# Substitutions in a nanobody against a nuclear transport factor 2 family protein

A helical tyrosine stood out on the target, a nuclear transport factor 2 family protein: all three binding loops (CDRs) of the starting nanobody touched it. Every structure and every effect on binding described here came from computation, not from experiment.

Target sequence: MIKLKRSYINCFAVVMLIFLARCQPAADEPSYNAQNDQAAVQAILSVLDDNDASLDRKLEIWVDDLVHMAPGYPANTDKDALRRHLEEQKTYGYSDMRHEIIELDSYPDLVLMRGRVIGTFYPANQNAPVAFRTNNLFVFRRLEDNSLKIWKVIFNQSGK

Starting nanobody: DVQLQASGGGSVQAGGSLRLSCVASQNVSSFFAVGWYRQVPGSQRERVALIYWMFNIYAGSVEGRFTISRDNAKNSIYLQMNNLKPEDSAVYYCRADRGESYWGQGTQVTVSS

Modelled complex:
């Protein structure tokens, strides 16, 4: 359930007054809740897991001033850098993976999400598939319309 | 300009071991992927082993016998080859990728039965 910005003034029941004054609702600040944020985050993660999603679709879920920190690589800090990274990845194979939400903390301006990936990498050139797991920490920025986009991510191999 | 220098080839009896080395003129960590390929005369080069992201990936014919590794402090990539077979005989090339592919010169491995 998404909370909407309050747009009226308090009407006190001062109301005990002889003539009713027309009350205007006080404006509610847009609010967040963890349940709606979990659903929004899950939708974003499903785009990352969708091998049929276009590169443009996979990039549009990020903010422009992103930070993407993959193990073994320099950080990617803009969409052009991330696009080049993802394009080069395609030459090595593809992954069948699923992001899982482990912990999620909602704030007015961001969402923190600790996650896990379980997947299988299918190398190009028909090498044997490789199972993998990662620990992931995502920071999502909350935009003015209350939508979320990925701002920062870091991940590492989580062992066996 | 990236330069790769491969070494460590030689002749060995079947069942033996060799370790190939490849020294890069730049930080090995600056490459998107690093690996070893091999070629016999009249055939295309084939990938033997690759380090990509967090994966060590092997051709099926060498899995369990060969181990790829890297040492960032020495700007080096290694291929430990154990339990060598005559069909492993080839010229071995190291390769590093960063938008373009860079190749070392070959080093000959000969495994006699």
């Amino acid at each position: 359930m998404i909370k909407l910005k309050r747009s009226y003034i308090n009407c006190f029941a001062v109301v005990m007054l002889i003539f009713l004054a027309r009350c205007q609702p006080a404006a509610d600040e847009p609010s967040y809740n963890a349940q709606n944020d979990q659903a929004a985050v899950q939708a974003i993660l499903s785009v990352l897991d969708d091998n049929d999603a276009s590169l443009d679709r996979k990039l549009e879920i990020w903010v422009d001033d992103l930070v993407h920190m993959a193990p073994g690589y320099p950080a990617n800090t803009d969409k052009d850098a991330l696009r080049r990274h993802l394009e080069e990845q395609k030459t090595y194979g593809y992954s069948d993976m699923r992001h899982e939400i482990i912990e999620l903390d909602s704030y007015p301006d961001l969402v923190l999400m600790r996650g896990r990936v379980i997947g299988t990498f299918y190398p190009a050139n028909q090498n044997a598939p490789v199972a993998f797991r990662t620990n992931n920490l995502f920071v999502f920025r909350r935009l003015e319309d209350n939508s979320l986009k990925i701002w920062k991510v870091i991940f590492n191999q989580s062992g066996k | 300009d990236v330069q790769l220098q491969a070494s460590g080839g030689g002749s060995v009896q079947a069942g033996g071991s060799l370790r190939l080395s490849c020294v890069a003129s730049q930080n090995v960590s600056s490459f998107f992927a690093v690996g070893w390929y091999r070629q016999v005369p009249g055939s295309q080069r084939e990938r033997v082993a690759l380090i990509y992201w967090m994966f060590n990936i092997y051709a099926g014919s060498v899995e369990g016998r060969f181990t790829i590794s890297r040492d960032n402090a020495k700007n080096s990539i290694y291929l430990q080859m154990n339990n060598l077979k005559p069909e492993d005989s080839a010229v071995y090339y190291c390769r590093a990728d960063r938008g373009e592919s860079y190749w070392g010169q070959g080093t000959q491995v000969t495994v006699s039965s």

That tyrosine was Tyr92, with numbering sequential along each chain rather than by an antibody scheme. The target site also included helical His85, Glu88 and Gln89, a loop around Tyr73, and strands bearing Phe121, Phe132 and Phe155. Each variant was made from the working design, the best one up to that point.

Variant 1. Ala33Thr/Ile57Phe changed a CDR1 alanine resting on target Tyr92 and a CDR2 isoleucine against target Phe121, Pro123 and Asn127. The pair was predicted to destabilize the complex greatly and was dropped. No reliable pose emerged. Either larger side chain may have crowded the interface.

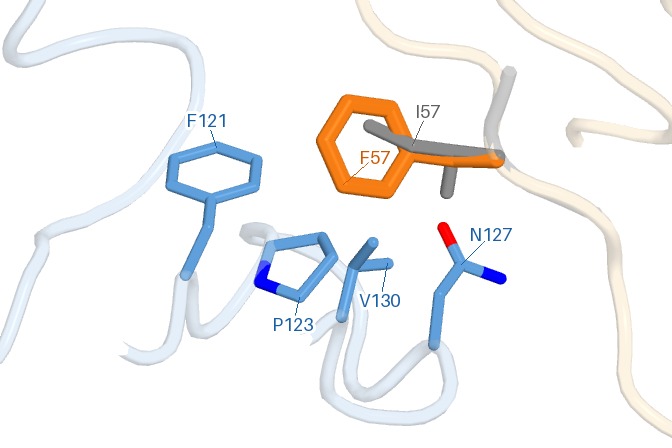
Ile57Phe laid onto the earlier pose near target Phe121, Pro123 and Asn127, with the old side chain gray, the new one orange and target residues blue. Here and below, any dashes link polar atoms that lie close in one sampled model; only those that persist from model to model count as bonds in the text.

Variant 2. Ser29Pro/Trp53Tyr replaced a CDR1 serine grazing target Gly72 and a CDR2 tryptophan against target Pro71, Tyr73, Phe132 and Phe155. Superior by the score, this became the working design. Tyr53 kept a backbone hydrogen bond to target Tyr73, added a hydrogen bond to His85, and newly reached Ala70 and Gln89, while Pro29 only brushed the target. Better polar pairing or a stiffer CDR1 could have been responsible.

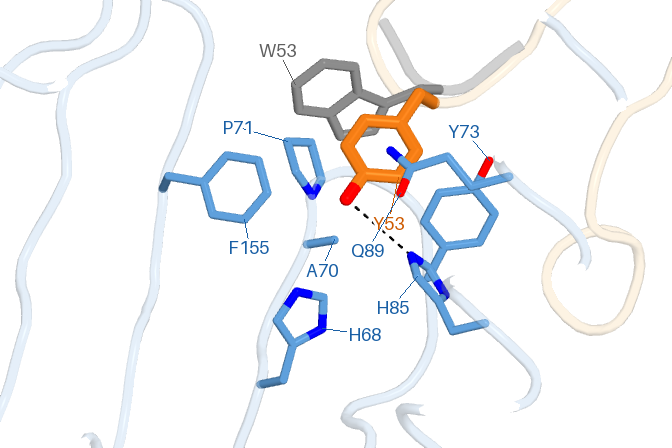
Trp53Tyr among target Ala70, Tyr73, His85, Gln89 and Phe155.

Variant 3. Pro29Ser/Phe32Tyr altered the proline skimming target Gly72 to Pro74 and a CDR1 ring nestled among target Tyr73, His85, Glu88, Gln89 and Tyr92. The combination was computed to be unfavorable. Tyr32 hydrogen-bonded to target Asn76 but left Gln89 and Tyr92, suggesting that accommodating the hydroxyl displaced the ring.

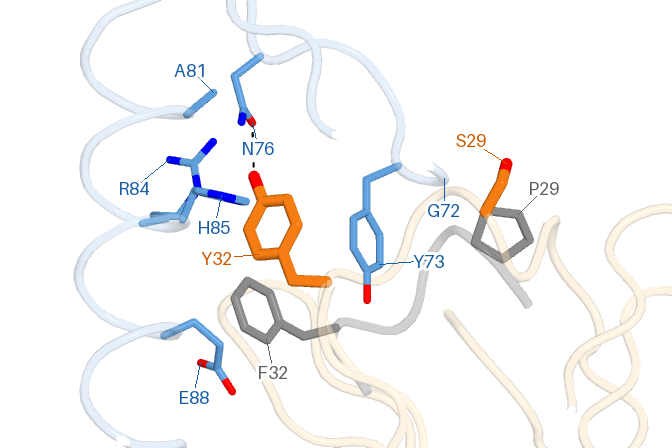
Pro29Ser/Phe32Tyr with target Tyr73, Asn76, His85 and Glu88.

Variant 4. Tyr52Asn/Asp97Glu changed a CDR2 ring lying against target Tyr92 and Phe121, and a CDR3 aspartate hydrogen-bonded to that same tyrosine. Binding was predicted to diminish sharply, and the nanobody could not be placed with confidence. Disturbing both partners of target Tyr92 may have been too much.

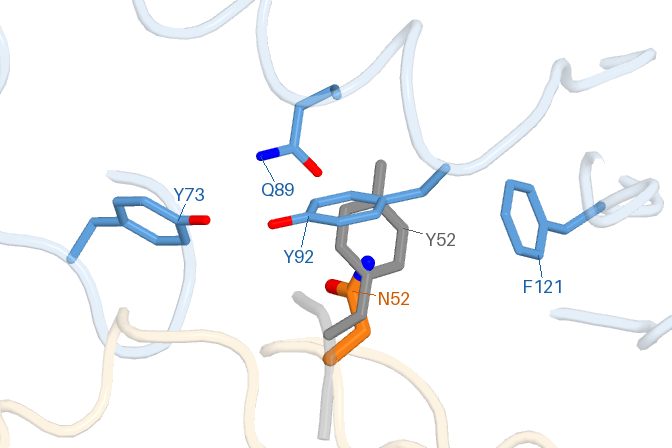
Tyr52Asn with target Tyr73, Gln89, Tyr92 and Phe121.

Variant 5. Tyr58Leu replaced a CDR2 residue in faint contact with target Asn127. The score was essentially unchanged, and Tyr58 stayed. Leu58 made a backbone hydrogen bond to that asparagine, an interaction that needs no particular side chain.

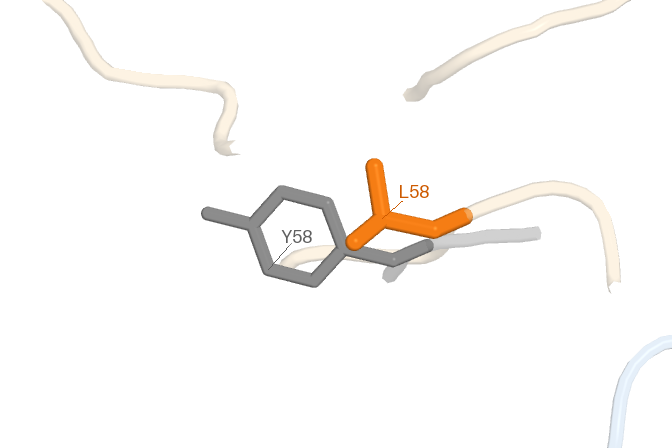
Tyr58Leu, with no target residue near enough to draw.

Variant 6. Tyr52Pro exchanged the ring touching target Tyr92 and Phe121 for proline. This was computed to be highly unfavorable and gave no trustworthy pose. Proline restricts the backbone and lacks an amide hydrogen, so it may have distorted CDR2 besides removing aromatic contact.

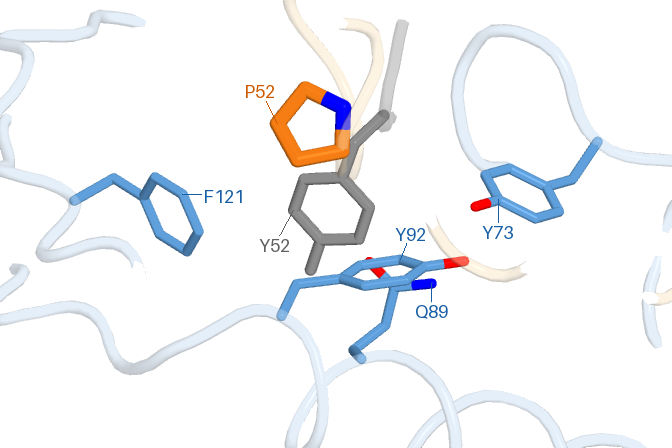
Tyr52Pro near target Tyr73, Gln89, Tyr92 and Phe121.

Variant 7. Tyr53Arg replaced the tyrosine that met target Ala70, Tyr73, His85, Gln89 and Phe155. It was computed to be about neutral and was not kept. Arg53 retained the backbone bond to target Tyr73 and lay against Tyr73 and Gln89, while binder Tyr52 gained a hydrogen bond to the Gln89 backbone. That gain may have offset the lost contacts.

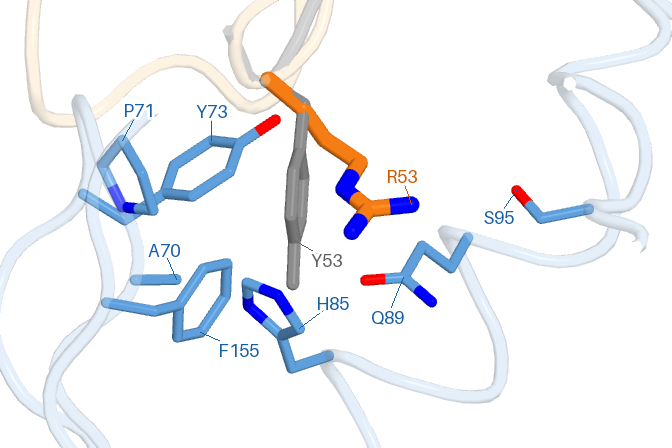
Tyr53Arg among target Ala70, Tyr73, His85, Gln89 and Phe155.

Variant 8. Asp97Leu put a similarly shaped hydrocarbon in place of the carboxylate bonded to target Tyr92. It was predicted to destabilize the complex. Leu97 leaned on target Glu88 instead, and binder Gly99 lost its backbone hydrogen bond to that glutamate. These polar links probably held CDR3 in position, and new contacts elsewhere did not compensate.

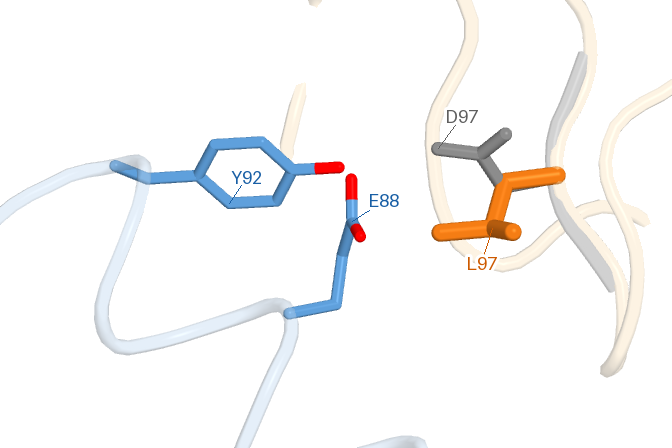
Asp97Leu near target Glu88 and Tyr92, with the old binder laid onto the new pose.

Variant 9. Phe32Tyr, on its own, added a hydroxyl to the ring between target Tyr73 and the helix from His85 to Tyr92. The variant was inferior by the score. Tyr32 held on to target Tyr73 but lost the helix contacts, implying that this niche accommodated a polar tip poorly.

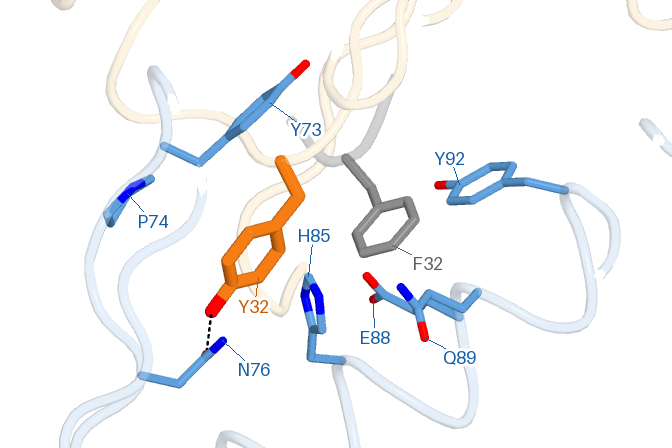
Phe32Tyr with target Tyr73, His85, Glu88, Gln89 and Tyr92.

Variant 10. Pro29Val/Tyr52Val substituted the proline beside the target's Tyr73 loop and the ring spanning target Tyr92 and Phe121. The pair was predicted to diminish binding. Val29 remained peripheral, and Val52 reached target Tyr92 but not Phe121. Valine was plausibly too short at position 52, although losing the proline may also have mattered.

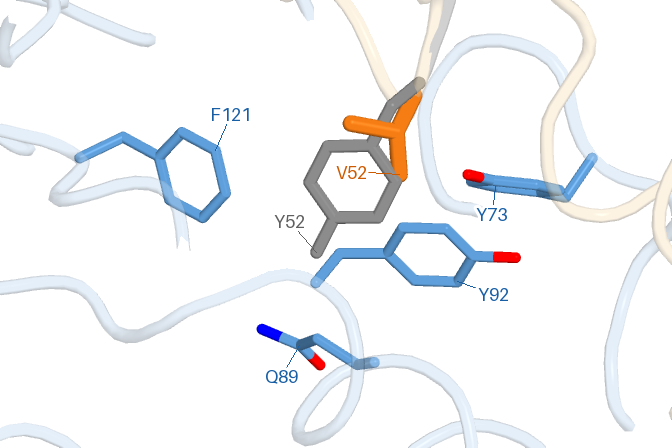
Tyr52Val near target Tyr73, Gln89, Tyr92 and Phe121.

Variant 11. Arg98Gln removed a positive charge from a CDR3 residue that grazed target Glu88. Predicted binding stayed about level, and Arg98 remained. Gln98 touched the glutamate just as lightly, suggesting that the arginine had supplied no important salt bridge.

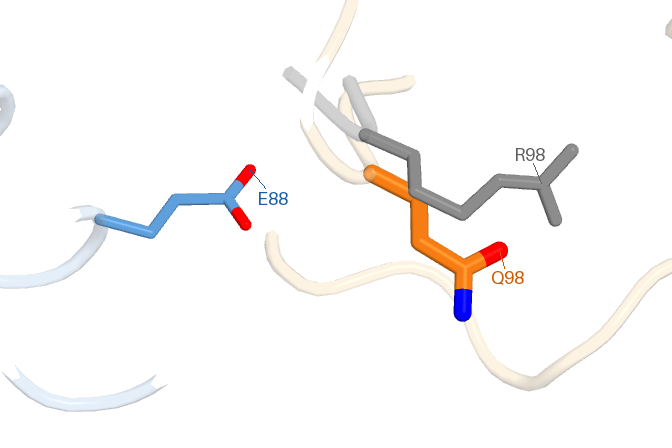
Arg98Gln beside target Glu88.

Variant 12. Pro29Gln/Tyr52Asn placed amides where proline had brushed target Gly72 to Pro74 and tyrosine had met target Tyr92 and Phe121. The result was computed to be unfavorable. Gln29 made no lasting contact, and Asn52 hydrogen-bonded to target Tyr73 but lost Phe121. Binder Phe32 and Tyr53 also lost interactions, so the disturbance apparently spread to neighboring positions.

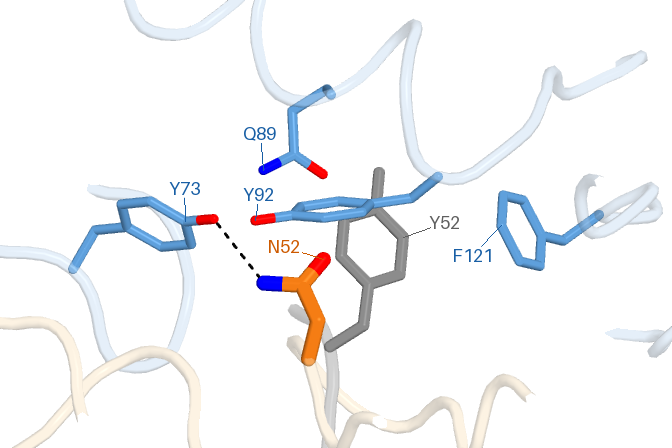
Tyr52Asn beside target Tyr73, Gln89, Tyr92 and Phe121.

Variant 13. Tyr52Phe removed the hydroxyl from the ring against target Tyr92 and Phe121. It was predicted to boost binding and entered the working design. Phe52 kept both partners and binder Tyr53 gained a hydrogen bond to target Gln89, though binder Met54 left target Thr134. The ring seemed to be the useful part, and the hydroxyl may have been costly to bury.

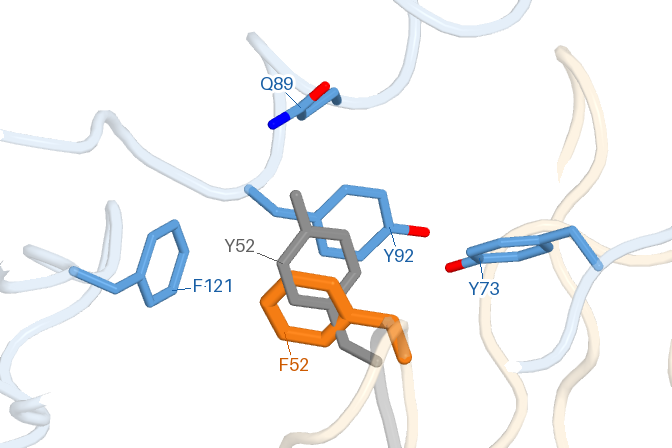
Tyr52Phe with target Tyr73, Gln89, Tyr92 and Phe121.

Variant 14. Phe52Tyr/Gly99Asn restored that hydroxyl near target Tyr92 and Phe121 and replaced the glycine whose backbone bonded to target Glu88. This was inferior by the score. Tyr52 added contact with target Gln89, but Asn99 lost the backbone bond. The reversal at position 52 could have explained the result alone, leaving the cost of Asn99 uncertain.

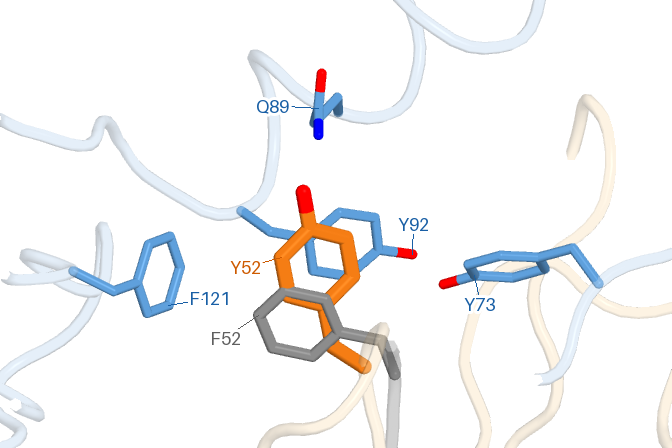
Phe52Tyr near target Tyr73, Gln89, Tyr92 and Phe121.

Variant 15. Phe32Leu put a branched aliphatic side chain in place of the ring among target Tyr73, His85, Glu88, Gln89 and Tyr92. It was predicted to destabilize the complex. Leu32 missed target His85 and Gln89, and binder Tyr53 also lost its hold on that glutamine. Leucine, though hydrophobic, probably filled the space less completely.

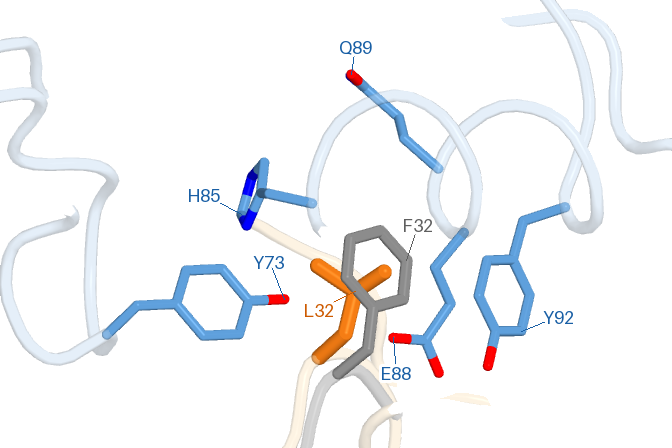
Phe32Leu among target Tyr73, His85, Glu88, Gln89 and Tyr92.

Variant 16. Ala33Gly deleted the methyl group resting on target Tyr92. The substitution was predicted to stabilize the complex and was carried forward. Gly33 scarcely met the tyrosine, and binder Tyr58 lost a backbone bond to target Asn127, so the contacts did not explain the gain. Extra room or backbone freedom may have helped nearby rings settle.

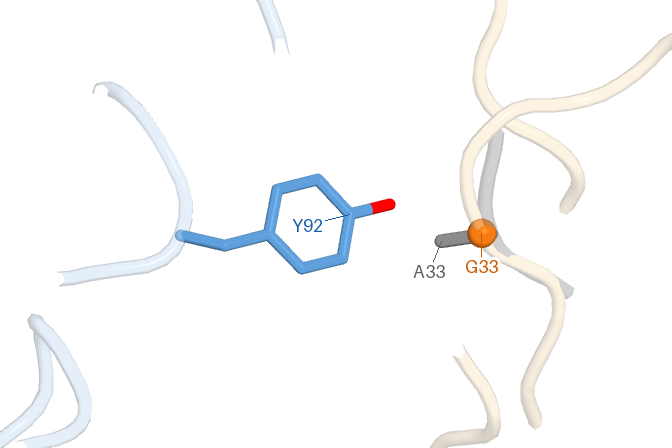
Ala33Gly beside target Tyr92.

Variant 17. Pro29Ser/Phe32Tyr was applied to the updated working design, where Pro29 rested on target Pro74 and Phe32 still bridged target Tyr73 and the helix. The pair was computed to be unfavorable. Ser29 only skimmed the target loop, Tyr32 lost target Gln89 and Tyr92, and binder Tyr53 left target Pro71. As before, the hydroxyl likely shifted the ring.

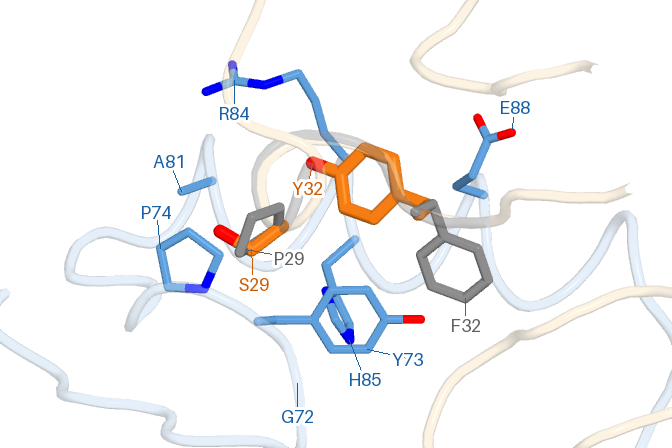
Pro29Ser/Phe32Tyr with target Tyr73, Pro74, His85 and Glu88.

The best design overall was variant 16, carrying Ser29Pro/Ala33Gly/Tyr52Phe/Trp53Tyr. It was far superior to the start by the score, although its interface was predicted with only moderate confidence.

Final nanobody: DVQLQASGGGSVQAGGSLRLSCVASQNVPSFFGVGWYRQVPGSQRERVALIFYMFNIYAGSVEGRFTISRDNAKNSIYLQMNNLKPEDSAVYYCRADRGESYWGQGTQVTVSS

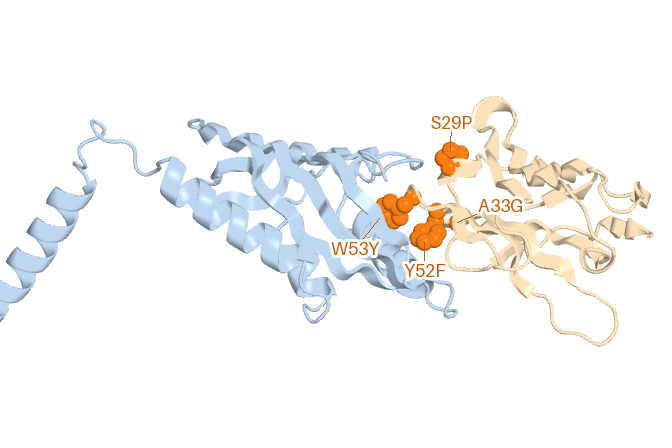
The whole final complex, with the target pale blue, the binder pale orange and side chains that differ from the start as orange spheres.

The predictions favored a binder that met target Tyr92 with nonpolar rings and a polar partner. Binder Phe32 joined the target's Tyr73 loop to its helix, Phe52 spanned target Tyr92 and Phe121, and Asp97 supplied the hydrogen bond. Glycine suited binder position 33, and Gly99 offered its backbone to target Glu88. Binder Tyr53 bonded to target His85 and Gln89, though arginine had scored similarly and the gain from Tyr53 was never separated from that of Pro29. Binder Phe55 covered the target's hydrophobic strands but was never varied, while positions 58 and 98 each tolerated a substitution.

The predictions argued against a hydroxyl or a smaller aliphatic side chain at binder position 32, proline at 52, and leucine at 97. Other small residues at 52, and added bulk at 33, 57 or 99, also looked worth avoiding, but that evidence came only from paired substitutions.